# Changing a nanobody against a nuclear transport factor 2 family protein

The target, a nuclear transport factor 2 family protein from Alphaproteobacteria: MRAEEYEARLRDAMLRGAVTELDELLSDDLIFTNQDGMRLSKSDDLAAHASGMLKIHTLDNCGAPEFRHLADATVVRIETEVTGSFDGQPFSGFFAYTRIWHREDERWKIIAGHCSPVTSGR

The starting nanobody (VHH): QVQLAESGGGLVQPGGSLRLSCSASGGFFNFASMGWYRQAPGKQRELVASISFGENIETNYADSVKGRFTISRDNVEKRVYLEMNNLKPEDTAVYYCNARVYMLDYWGQGTQVTVSS

A model of the two together, with the target as the first chain:
Amino acid sequence: MRAEEYEARLRDAMLRGAVTELDELLSDDLIFTNQDGMRLSKSDDLAAHASGMLKIHTLDNCGAPEFRHLADATVVRIETEVTGSFDGQPFSGFFAYTRIWHREDERWKIIAGHCSPVTSGR
Amino acid sequence: QVQLAESGGGLVQPGGSLRLSCSASGGFFNFASMGWYRQAPGKQRELVASISFGENIETNYADSVKGRFTISRDNVEKRVYLEMNNLKPEDTAVYYCNARVYMLDYWGQGTQVTVSS
Repeated sequence: MRAEEYEARLRDAMLRGAVTELDELLSDDLIFTNQDGMRLSKSDDLAAHASGMLKIHTLDNCGAPEFRHLADATVVRIETEVTGSFDGQPFSGFFAYTRIWHREDERWKIIAGHCSPVTSGR
Repeated sequence: QVQLAESGGGLVQPGGSLRLSCSASGGFFNFASMGWYRQAPGKQRELVASISFGENIETNYADSVKGRFTISRDNVEKRVYLEMNNLKPEDTAVYYCNARVYMLDYWGQGTQVTVSS
């Protein structure tokens, strides 16, 4: 699995609000805990993007991502500086993401994720 | 602009019941975690109850209110409710509606609840 390529596709889809691409990258069995501690399904996560109310303006990696490769999964840890808006109200912060990419047939999809706020800078 | 307005507070005897309501304006409601906090004189504001959004609704309650209070939401009317039963003097406080959306917090002005003989 070329994890850097899948992570780049995810980043690009989030910046564009590309619901169709996000739908392809997320497992139907997604378990996600977002930046506010909320448990989201795939459909919950897609709805925020599809509403047009969530806009991601920047997603800048803070250092190199970390990978752990297993037989049918790859674990990614990455820190990111995020700016965006929700319903026209700006937000920004530094976040640590842990994502698990899982092989589903001939494709890789995110099956689990967790996002926590962190202190800025590494 | 997000605005939250509470109603339903008042004076009630111990053992009584009240239903608080919070109305929300704006398109954010279906993407917001909603909550009730309270602040008694001389104390810090504390979480009373919270309710998430989406397919997997989760609720959380302070230990002091479990089994007596119930939080709910109506996504059509954009309202959140707090059903308060078996009220005790220690429940006396100003109750605030809260909405949390993408690390943004919004607060109402509060409604007074007084439990007294």

Residues are numbered sequentially along each chain, not by an antibody scheme. Every structure and binding effect described here is computed, not measured.

The binder's CDR1 faces the target's helical Ala47, Ala48 and Ser51, along with Met53 and Phe86. CDR2 lies along the target's Met38 to Ser41 loop and reaches Asp44. CDR3 meets the target's Gln35 and Asp36 and strand residues including Leu54, Phe86, Phe91 and Phe95. Each round alters the baseline, the best design so far.

## Round 1: Gly27Asn/Phe53Ile

Binder Gly27 grazes target Met53 and Asp87, while binder Phe53 rests on target Met38 and Leu40. What do an added amide and a smaller hydrophobe do?

The pair is predicted to improve binding and becomes the baseline. Asn27 settles against target Met53, Ile53 keeps both of the ring's partners, and binder Glu55 gains contact with target Ser41. Closer packing may explain it, though either change could be responsible.

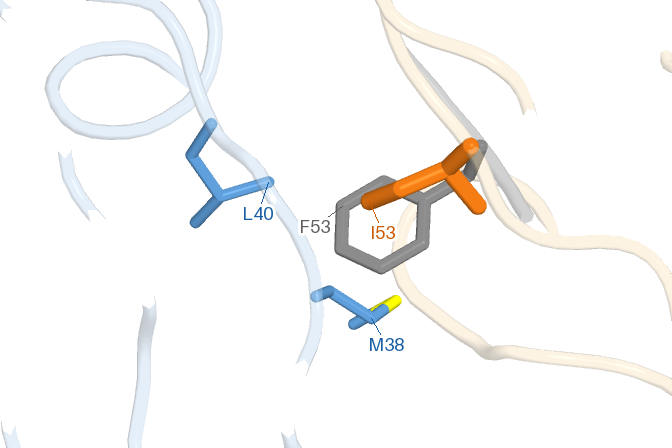
Phe53Ile beside target Met38 and Leu40, with the old side chain gray, the new one orange and target residues blue. Throughout, dashed lines are the polar contacts of just the one model drawn; the text follows the consensus of the predictions, so the two can differ.

## Round 2: Phe31Val/Ser33Tyr

Binder Phe31 touches target Ala47, Ala48, Ser51, Met53 and Phe86, and binder Ser33 touches target Met38. What happens when the ring moves from 31 to 33?

The modelled interface deteriorates sharply, and the baseline stays. Val31 misses target Ser51 and Met53, while Tyr33 adds no partner. New hydrogen bonds elsewhere, to target Asp87 and Phe86, apparently cannot offset thinner packing and the loss of binder Glu55's bond to target Asp44.

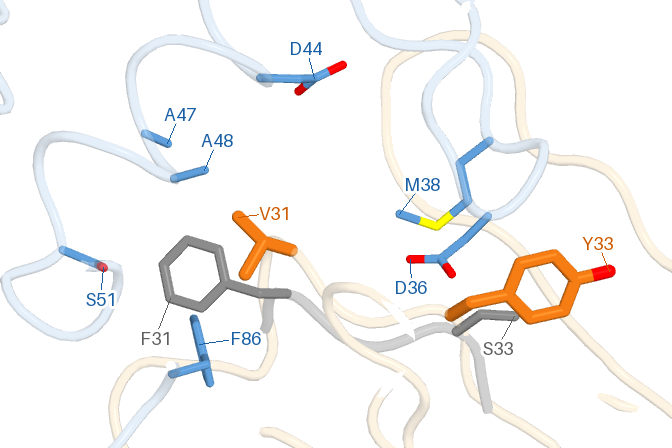
Phe31Val/Ser33Tyr with target Met38, Ala47, Ala48, Ser51 and Phe86.

## Round 3: Asn56Gly/Tyr106Trp

Binder Asn56 leans on target Arg39, and binder Tyr106 only brushes target Gln89. How does removing one side chain and enlarging the other play out?

The result is a predicted loss, so neither is kept. Trp106 does pack against Gln89, but Gly56 scarcely reaches Arg39, and binder Ser52 and Ile53 lose target Met38 and Leu40, respectively. CDR2 seems to loosen.

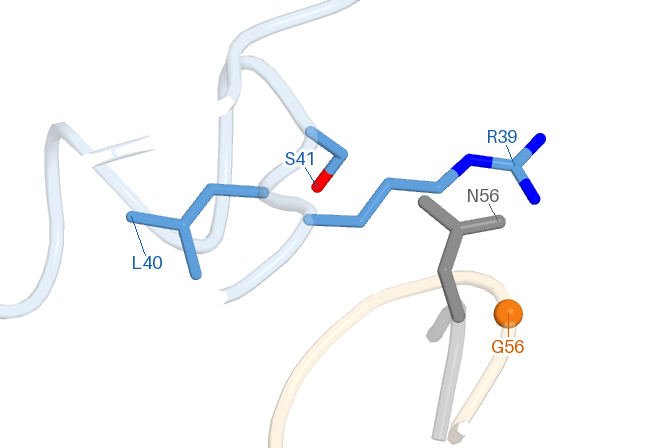
Asn56Gly with target Arg39, Leu40 and Ser41.

## Round 4: Glu55Pro/Asn56Ser

Binder Glu55 touches target Ser41 and hydrogen-bonds through its backbone to target Asp44, while Asn56 meets target Arg39. What follows from proline and serine here?

They are predicted to weaken binding and are dropped. Pro55 retains Ser41 but loses the bond, plausibly because proline has no backbone NH to donate. Ser56 makes no lasting contact.

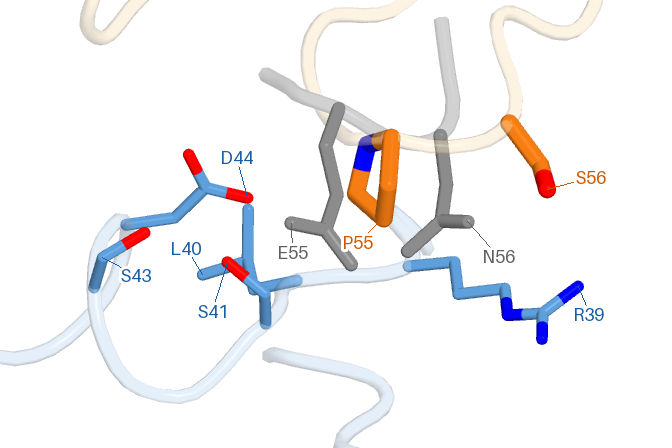
Glu55Pro/Asn56Ser with target Arg39, Ser41 and Asp44.

## Round 5: Asn27Ile/Phe31Met

Binder Asn27 and Phe31 both touch target Met53, and Phe31 also covers the helix and Phe86. How do two nonaromatic hydrophobes compare?

The predicted effect is strongly negative, leaving the baseline in place. Ile27 hardly reaches Met53, and Met31 loses both it and target Ala47. A flexible chain probably covers this patch less well than a broad ring.

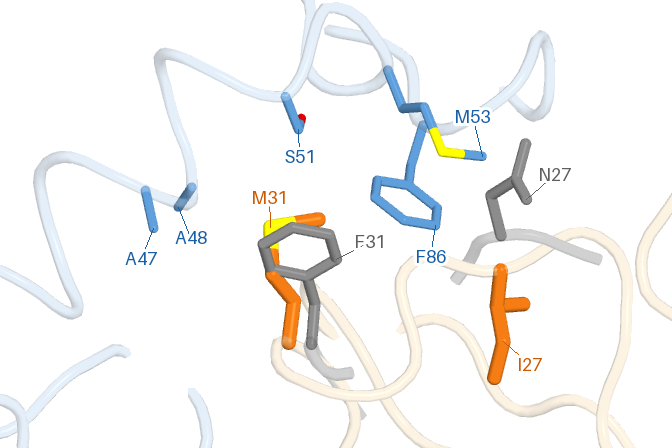
Asn27Ile/Phe31Met with target Ala47, Ala48, Ser51, Met53 and Phe86.

## Round 6: Ile53Trp/Arg100Tyr

Binder Ile53 sits on target Met38 and Leu40, and binder Arg100 forms a salt bridge with target Asp36. What do aromatics do at both positions?

This pair is predicted to impair binding and is set aside. Trp53 additionally reaches target Asp44, but Tyr100 offers Asp36 a neutral hydrogen bond in place of the bridge. The missing charge may matter, as may binder Ser33's lost contact with Met38.

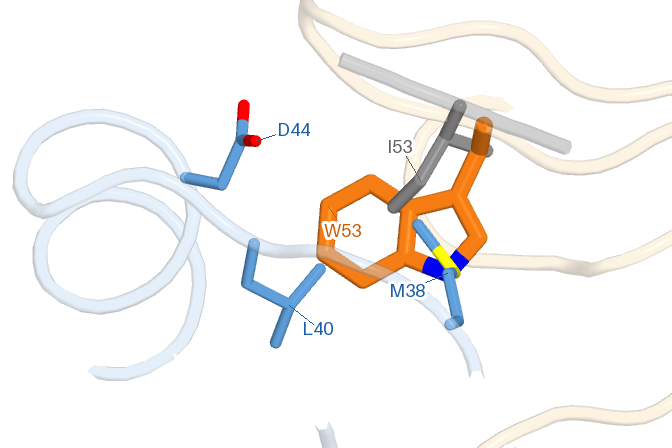
Ile53Trp with target Met38, Leu40 and Asp44.

## Round 7: Ser52Arg/Arg100His

Binder Ser52 touches target Met38, while Arg100 pairs with target Asp36. What if 52 gains an arginine and 100 takes histidine?

A large predicted loss follows, and both are discarded. Arg52 bonds to the backbone of target Gly37, yet binder Ile53 loses Met38 and Leu40. His100 hydrogen-bonds to Asp36 without a salt bridge. Displaced packing and lost charge pairing are both plausible causes.

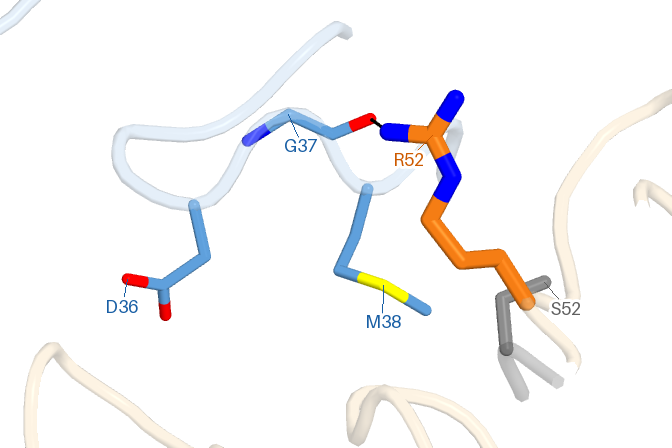
Ser52Arg with target Asp36, Gly37 and Met38.

## Round 8: Ser33Ala/Tyr102Trp

Binder Ser33 touches target Met38. Binder Tyr102 lies among target Gln35, Leu54, Phe86 and Phe91, its backbone bonded to Asp36. What comes of removing a hydroxyl and widening the ring?

The modelled interface improves, making this the baseline. Ala33 keeps Met38, while Trp102 preserves tyrosine's contacts and adds target Ile56 and Phe95. The indole likely fills this hydrophobic pocket better, though alanine may contribute too.

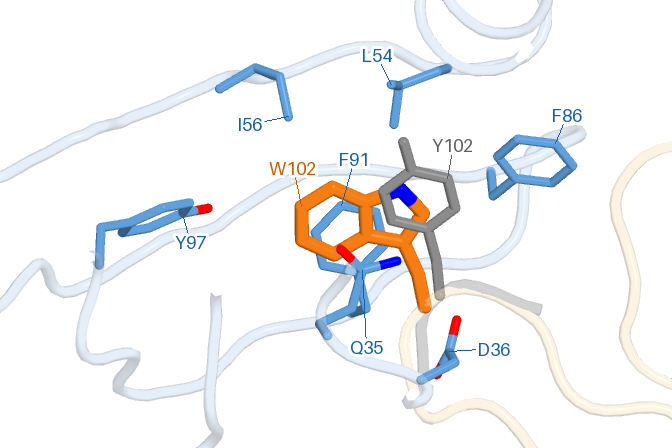
Tyr102Trp with target Gln35, Asp36, Leu54, Ile56, Phe86 and Phe91.

## Round 9: Ala33Val/Gly54Leu

Binder Ala33 contacts target Met38, and binder Gly54 skims target Asp44. What does more hydrophobic bulk bring?

It is predicted to weaken binding greatly, so the baseline holds. Val33 gains no partner. The binder's new Leu54 reaches target Met38, Leu40 and Asp44, but its neighbours Ser52, Ile53 and Glu55 each lose a contact, suggesting that it disturbs the loop's fit.

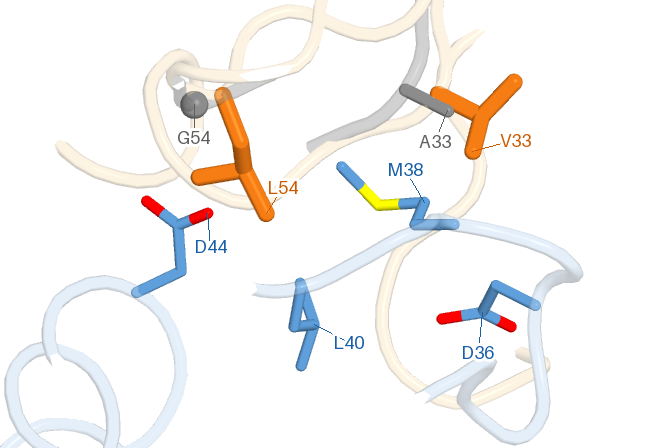
Ala33Val/Gly54Leu with target Asp36, Met38, Leu40 and Asp44.

## Round 10: Gly54Arg/Arg100His

Binder Gly54 lies just within reach of target Asp44, and Arg100 rests against target Asp36. How does shifting the positive charge to 54 fare?

Predicted binding is much weaker, and the pair is dropped. Arg54 forms a salt bridge with Asp44 and bonds to target Arg39's backbone, while His100 bonds to Asp36. However, binder Ala33 and Ser52 leave target Met38, and Ile53 leaves Leu40. The polar links may come at packing's expense.

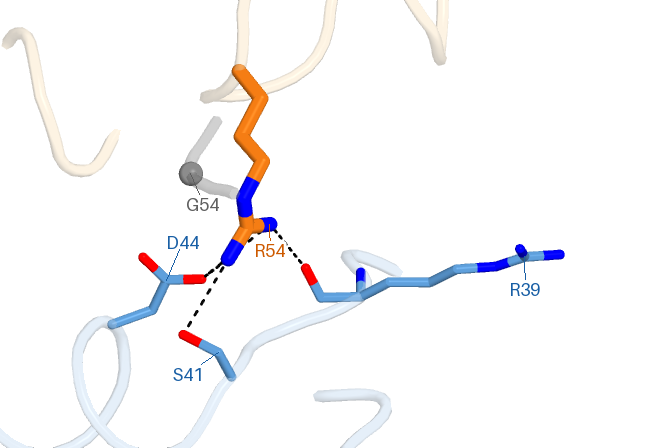
Gly54Arg with target Arg39, Ser41 and Asp44.

## Round 11: Asn30Leu/Asn56Phe

Binder Asn30 has no persistent target contact, and Asn56 touches only target Arg39. What happens when both turn hydrophobic?

This is a predicted gain, and both enter the baseline. Phe56 spreads across target Arg39, Leu40 and Ser41, while Leu30 stays clear, making the ring the likelier contributor. Binder Glu55 loses hydrogen bonds to target Ser41 and Ser43, but also escapes the like charge of Asp44.

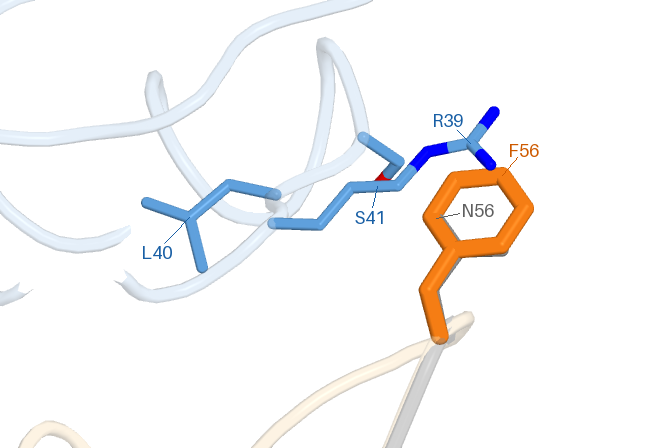
Asn56Phe with target Arg39, Leu40 and Ser41.

## Round 12: Phe56Asp/Leu104Thr

Binder Phe56 covers target Arg39 to Ser41, and binder Leu104 lies on target Gln89 and Phe91. How do smaller polar residues compare?

They are predicted to impair binding severely and are not kept. Asp56 forms a salt bridge with Arg39 but gives up the ring's packing, and Thr104 has no stable contact. One ion pair apparently cannot replace two packed side chains.

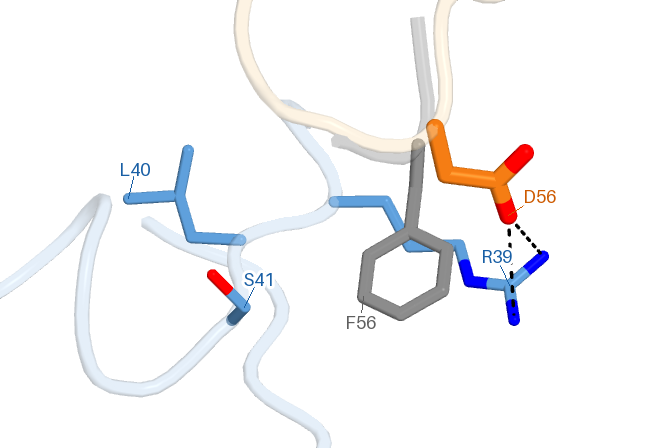
Phe56Asp with target Arg39, Leu40 and Ser41.

## Round 13: Ser52Asn/Gly54Ser

Binder Ser52 meets target Met38, and Gly54 barely reaches target Asp44. What is the effect of two modest polar enlargements?

The modelled interface deteriorates markedly, so the baseline remains. Asn52 keeps Met38 and Ser54 bonds to target Arg39's backbone, but binder Glu55 loses its backbone bond to Asp44. With three different replacements at 54 now in poorer designs, the loop may need glycine's conformational freedom.

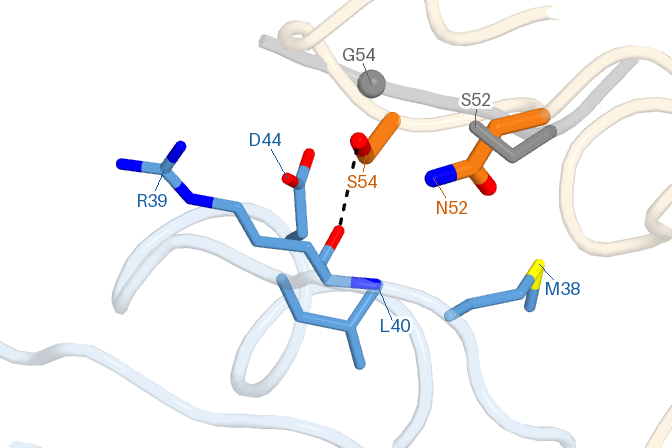
Ser52Asn/Gly54Ser with target Met38, Arg39, Leu40 and Asp44.

## Round 14: Ala33Ile/Val101Ala

Binder Ala33 touches target Met38, and binder Val101 touches target Phe86. What if one grows while the other shrinks?

Predicted binding is essentially unchanged, and the baseline is retained. Ile33 adds target Asp36. Ala101 loses Phe86, which binder Leu104 picks up in place of Phe91, and binder Met103 loses its backbone bond to Asp36. Gains and losses may cancel. Position 33 can apparently accept some bulk, at least alongside Ala101.

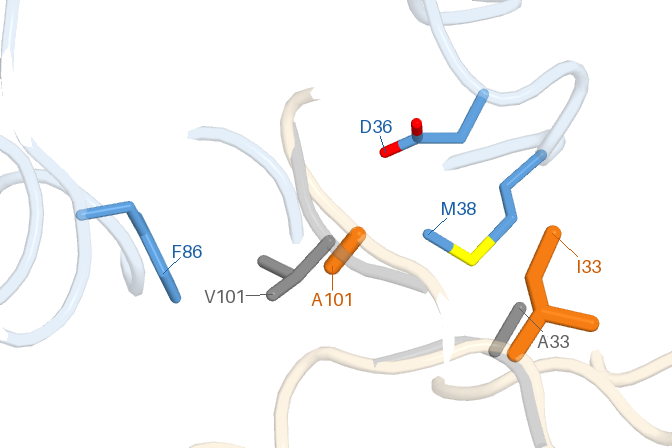
Ala33Ile/Val101Ala with target Asp36, Met38 and Phe86.

## Round 15: Glu55Gly/Trp102Phe

Binder Glu55 contacts target Ser41 and Asp44. In this baseline, Trp102 contacts target Gln35, Asp36, Leu54, Phe86 and Phe91. What does trimming both do?

It brings a steep predicted loss and is not adopted. Gly55 keeps the backbone bond to Asp44 but loses Ser41. Phe102 retains all of tryptophan's partners, so the contacts hardly explain the size of the drop. The smaller ring may fill the pocket less completely.

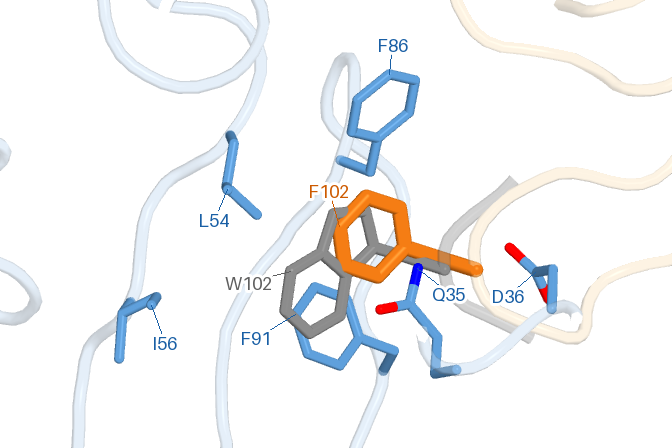
Trp102Phe with target Gln35, Asp36, Leu54, Phe86 and Phe91.

## Round 16: Phe31Met/Ile53Tyr

Binder Phe31 spans the target's helix, Met53 and Phe86, while binder Ile53 covers target Met38 and Leu40. How do methionine and tyrosine fare?

The predicted effect is heavily negative, and neither is carried forward. Met31 again misses target Ala47 and Met53, a likely cost. Tyr53 keeps isoleucine's partners, but binder Ser52 loses Met38.

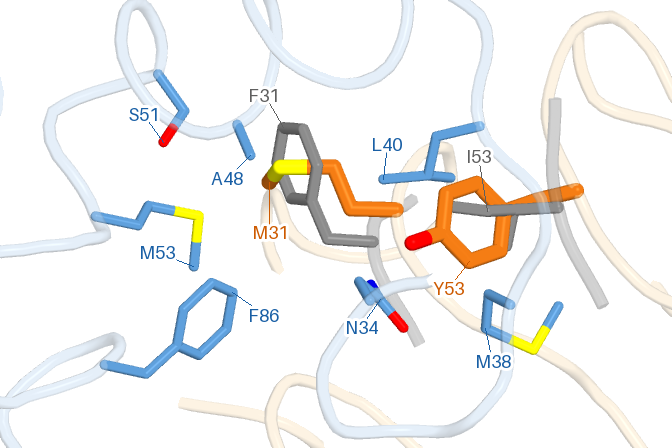
Phe31Met/Ile53Tyr with target Met38, Leu40, Ala48, Ser51, Met53 and Phe86.

## Round 17: Glu55Arg/Phe56Tyr

Binder Glu55 touches target Ser41 and bonds to Asp44, beside Phe56 on target Arg39 to Ser41. What do a reversed charge and an added hydroxyl do?

The predicted effect is about neutral, so the baseline stands. Both residues keep their predecessors' contacts, and Arg55 forms no salt bridge with Asp44. This suggests that the backbone bond and the ring matter more than charge here.

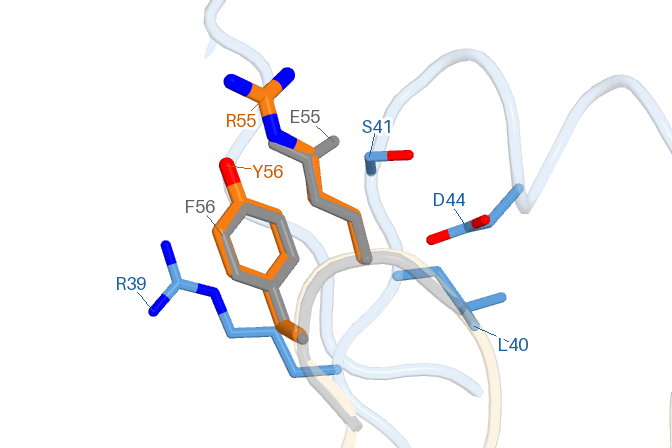
Glu55Arg/Phe56Tyr with target Arg39, Leu40, Ser41 and Asp44.

## Round 18: Ile53Arg/Glu55Gly

Binder Ile53 lies against target Met38 and Leu40, and Glu55 against target Ser41 and Asp44. What results from arginine and glycine?

Binding is predicted to weaken, and the pair is left behind. Arg53 keeps both partners and bonds to Asp44's backbone, but Gly55 loses Ser41. Binder Trp102 also trades target Phe86 for Val82 and Phe95. A charge may suit the greasy Met38 and Leu40 surface poorly.

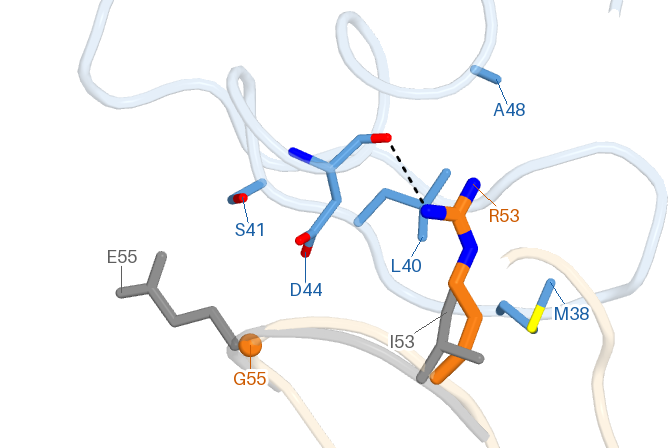
Ile53Arg/Glu55Gly with target Met38, Leu40, Ser41 and Asp44.

## Round 19: Phe56Ser/Tyr106Met

Binder Phe56 lies across target Arg39, Leu40 and Ser41, while Tyr106 grazes target Gln89. What happens without either ring?

The modelled interface deteriorates substantially, and both are discarded. Ser56 only skims Arg39, Met106 has no regular contact, and binder Ile53 loses Leu40. Binder Glu58 gains a salt bridge with Arg39, but this probably cannot replace the ring's coverage.

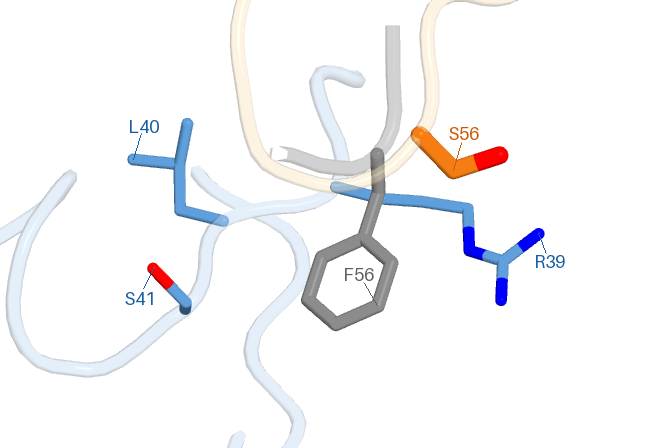
Phe56Ser with target Arg39, Leu40 and Ser41.

## The resulting design

The best design is the baseline from round 11, carrying Gly27Asn/Asn30Leu/Ser33Ala/Phe53Ile/Asn56Phe/Tyr102Trp. It is predicted to bind far better than the start, and its interface is modelled with confidence.

Its sequence: QVQLAESGGGLVQPGGSLRLSCSASGNFFLFAAMGWYRQAPGKQRELVASISIGEFIETNYADSVKGRFTISRDNVEKRVYLEMNNLKPEDTAVYYCNARVWMLDYWGQGTQVTVSS

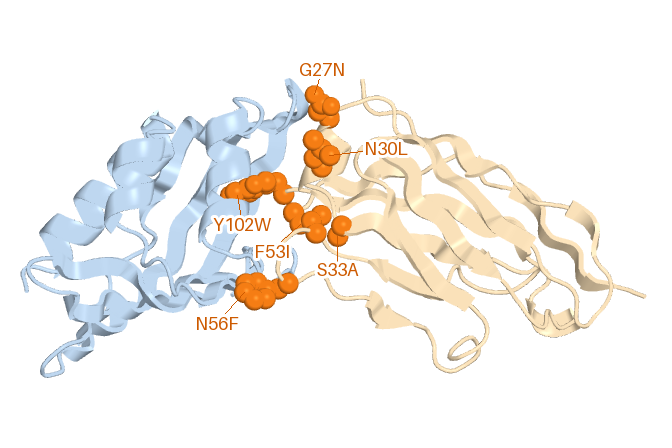
The final complex, with the target pale blue, the binder pale orange and side chains that differ from the start as orange spheres.

## What this target wants from a binder

Changes always came in pairs, so preferences at single positions are inferences. The predictions favor three aromatic anchors on the binder: Phe31 over the target's helix, Met53 and Phe86; phenylalanine or tyrosine at 56 across target Arg39 to Ser41; and Trp102 among target Leu54, Phe86 and Phe91.

Around these, they favor binder Ile53 on target Met38 and Leu40, flanked by small Ser52 and Gly54, with Ala33 also on Met38 and Asn27 on target Met53. Binder Arg100 and the backbones of Trp102 and Met103 engage target Asp36, while Leu104 covers target Gln89 and Phe91. Binder position 55 accepts either charge, keeping its Ser41 contact and backbone bond to Asp44 on the target.

The predictions argue against shrinking the anchors, enlarging 52 or 54, placing proline or glycine at 55, replacing Arg100, and buying a new hydrogen bond or salt bridge at the cost of existing packing.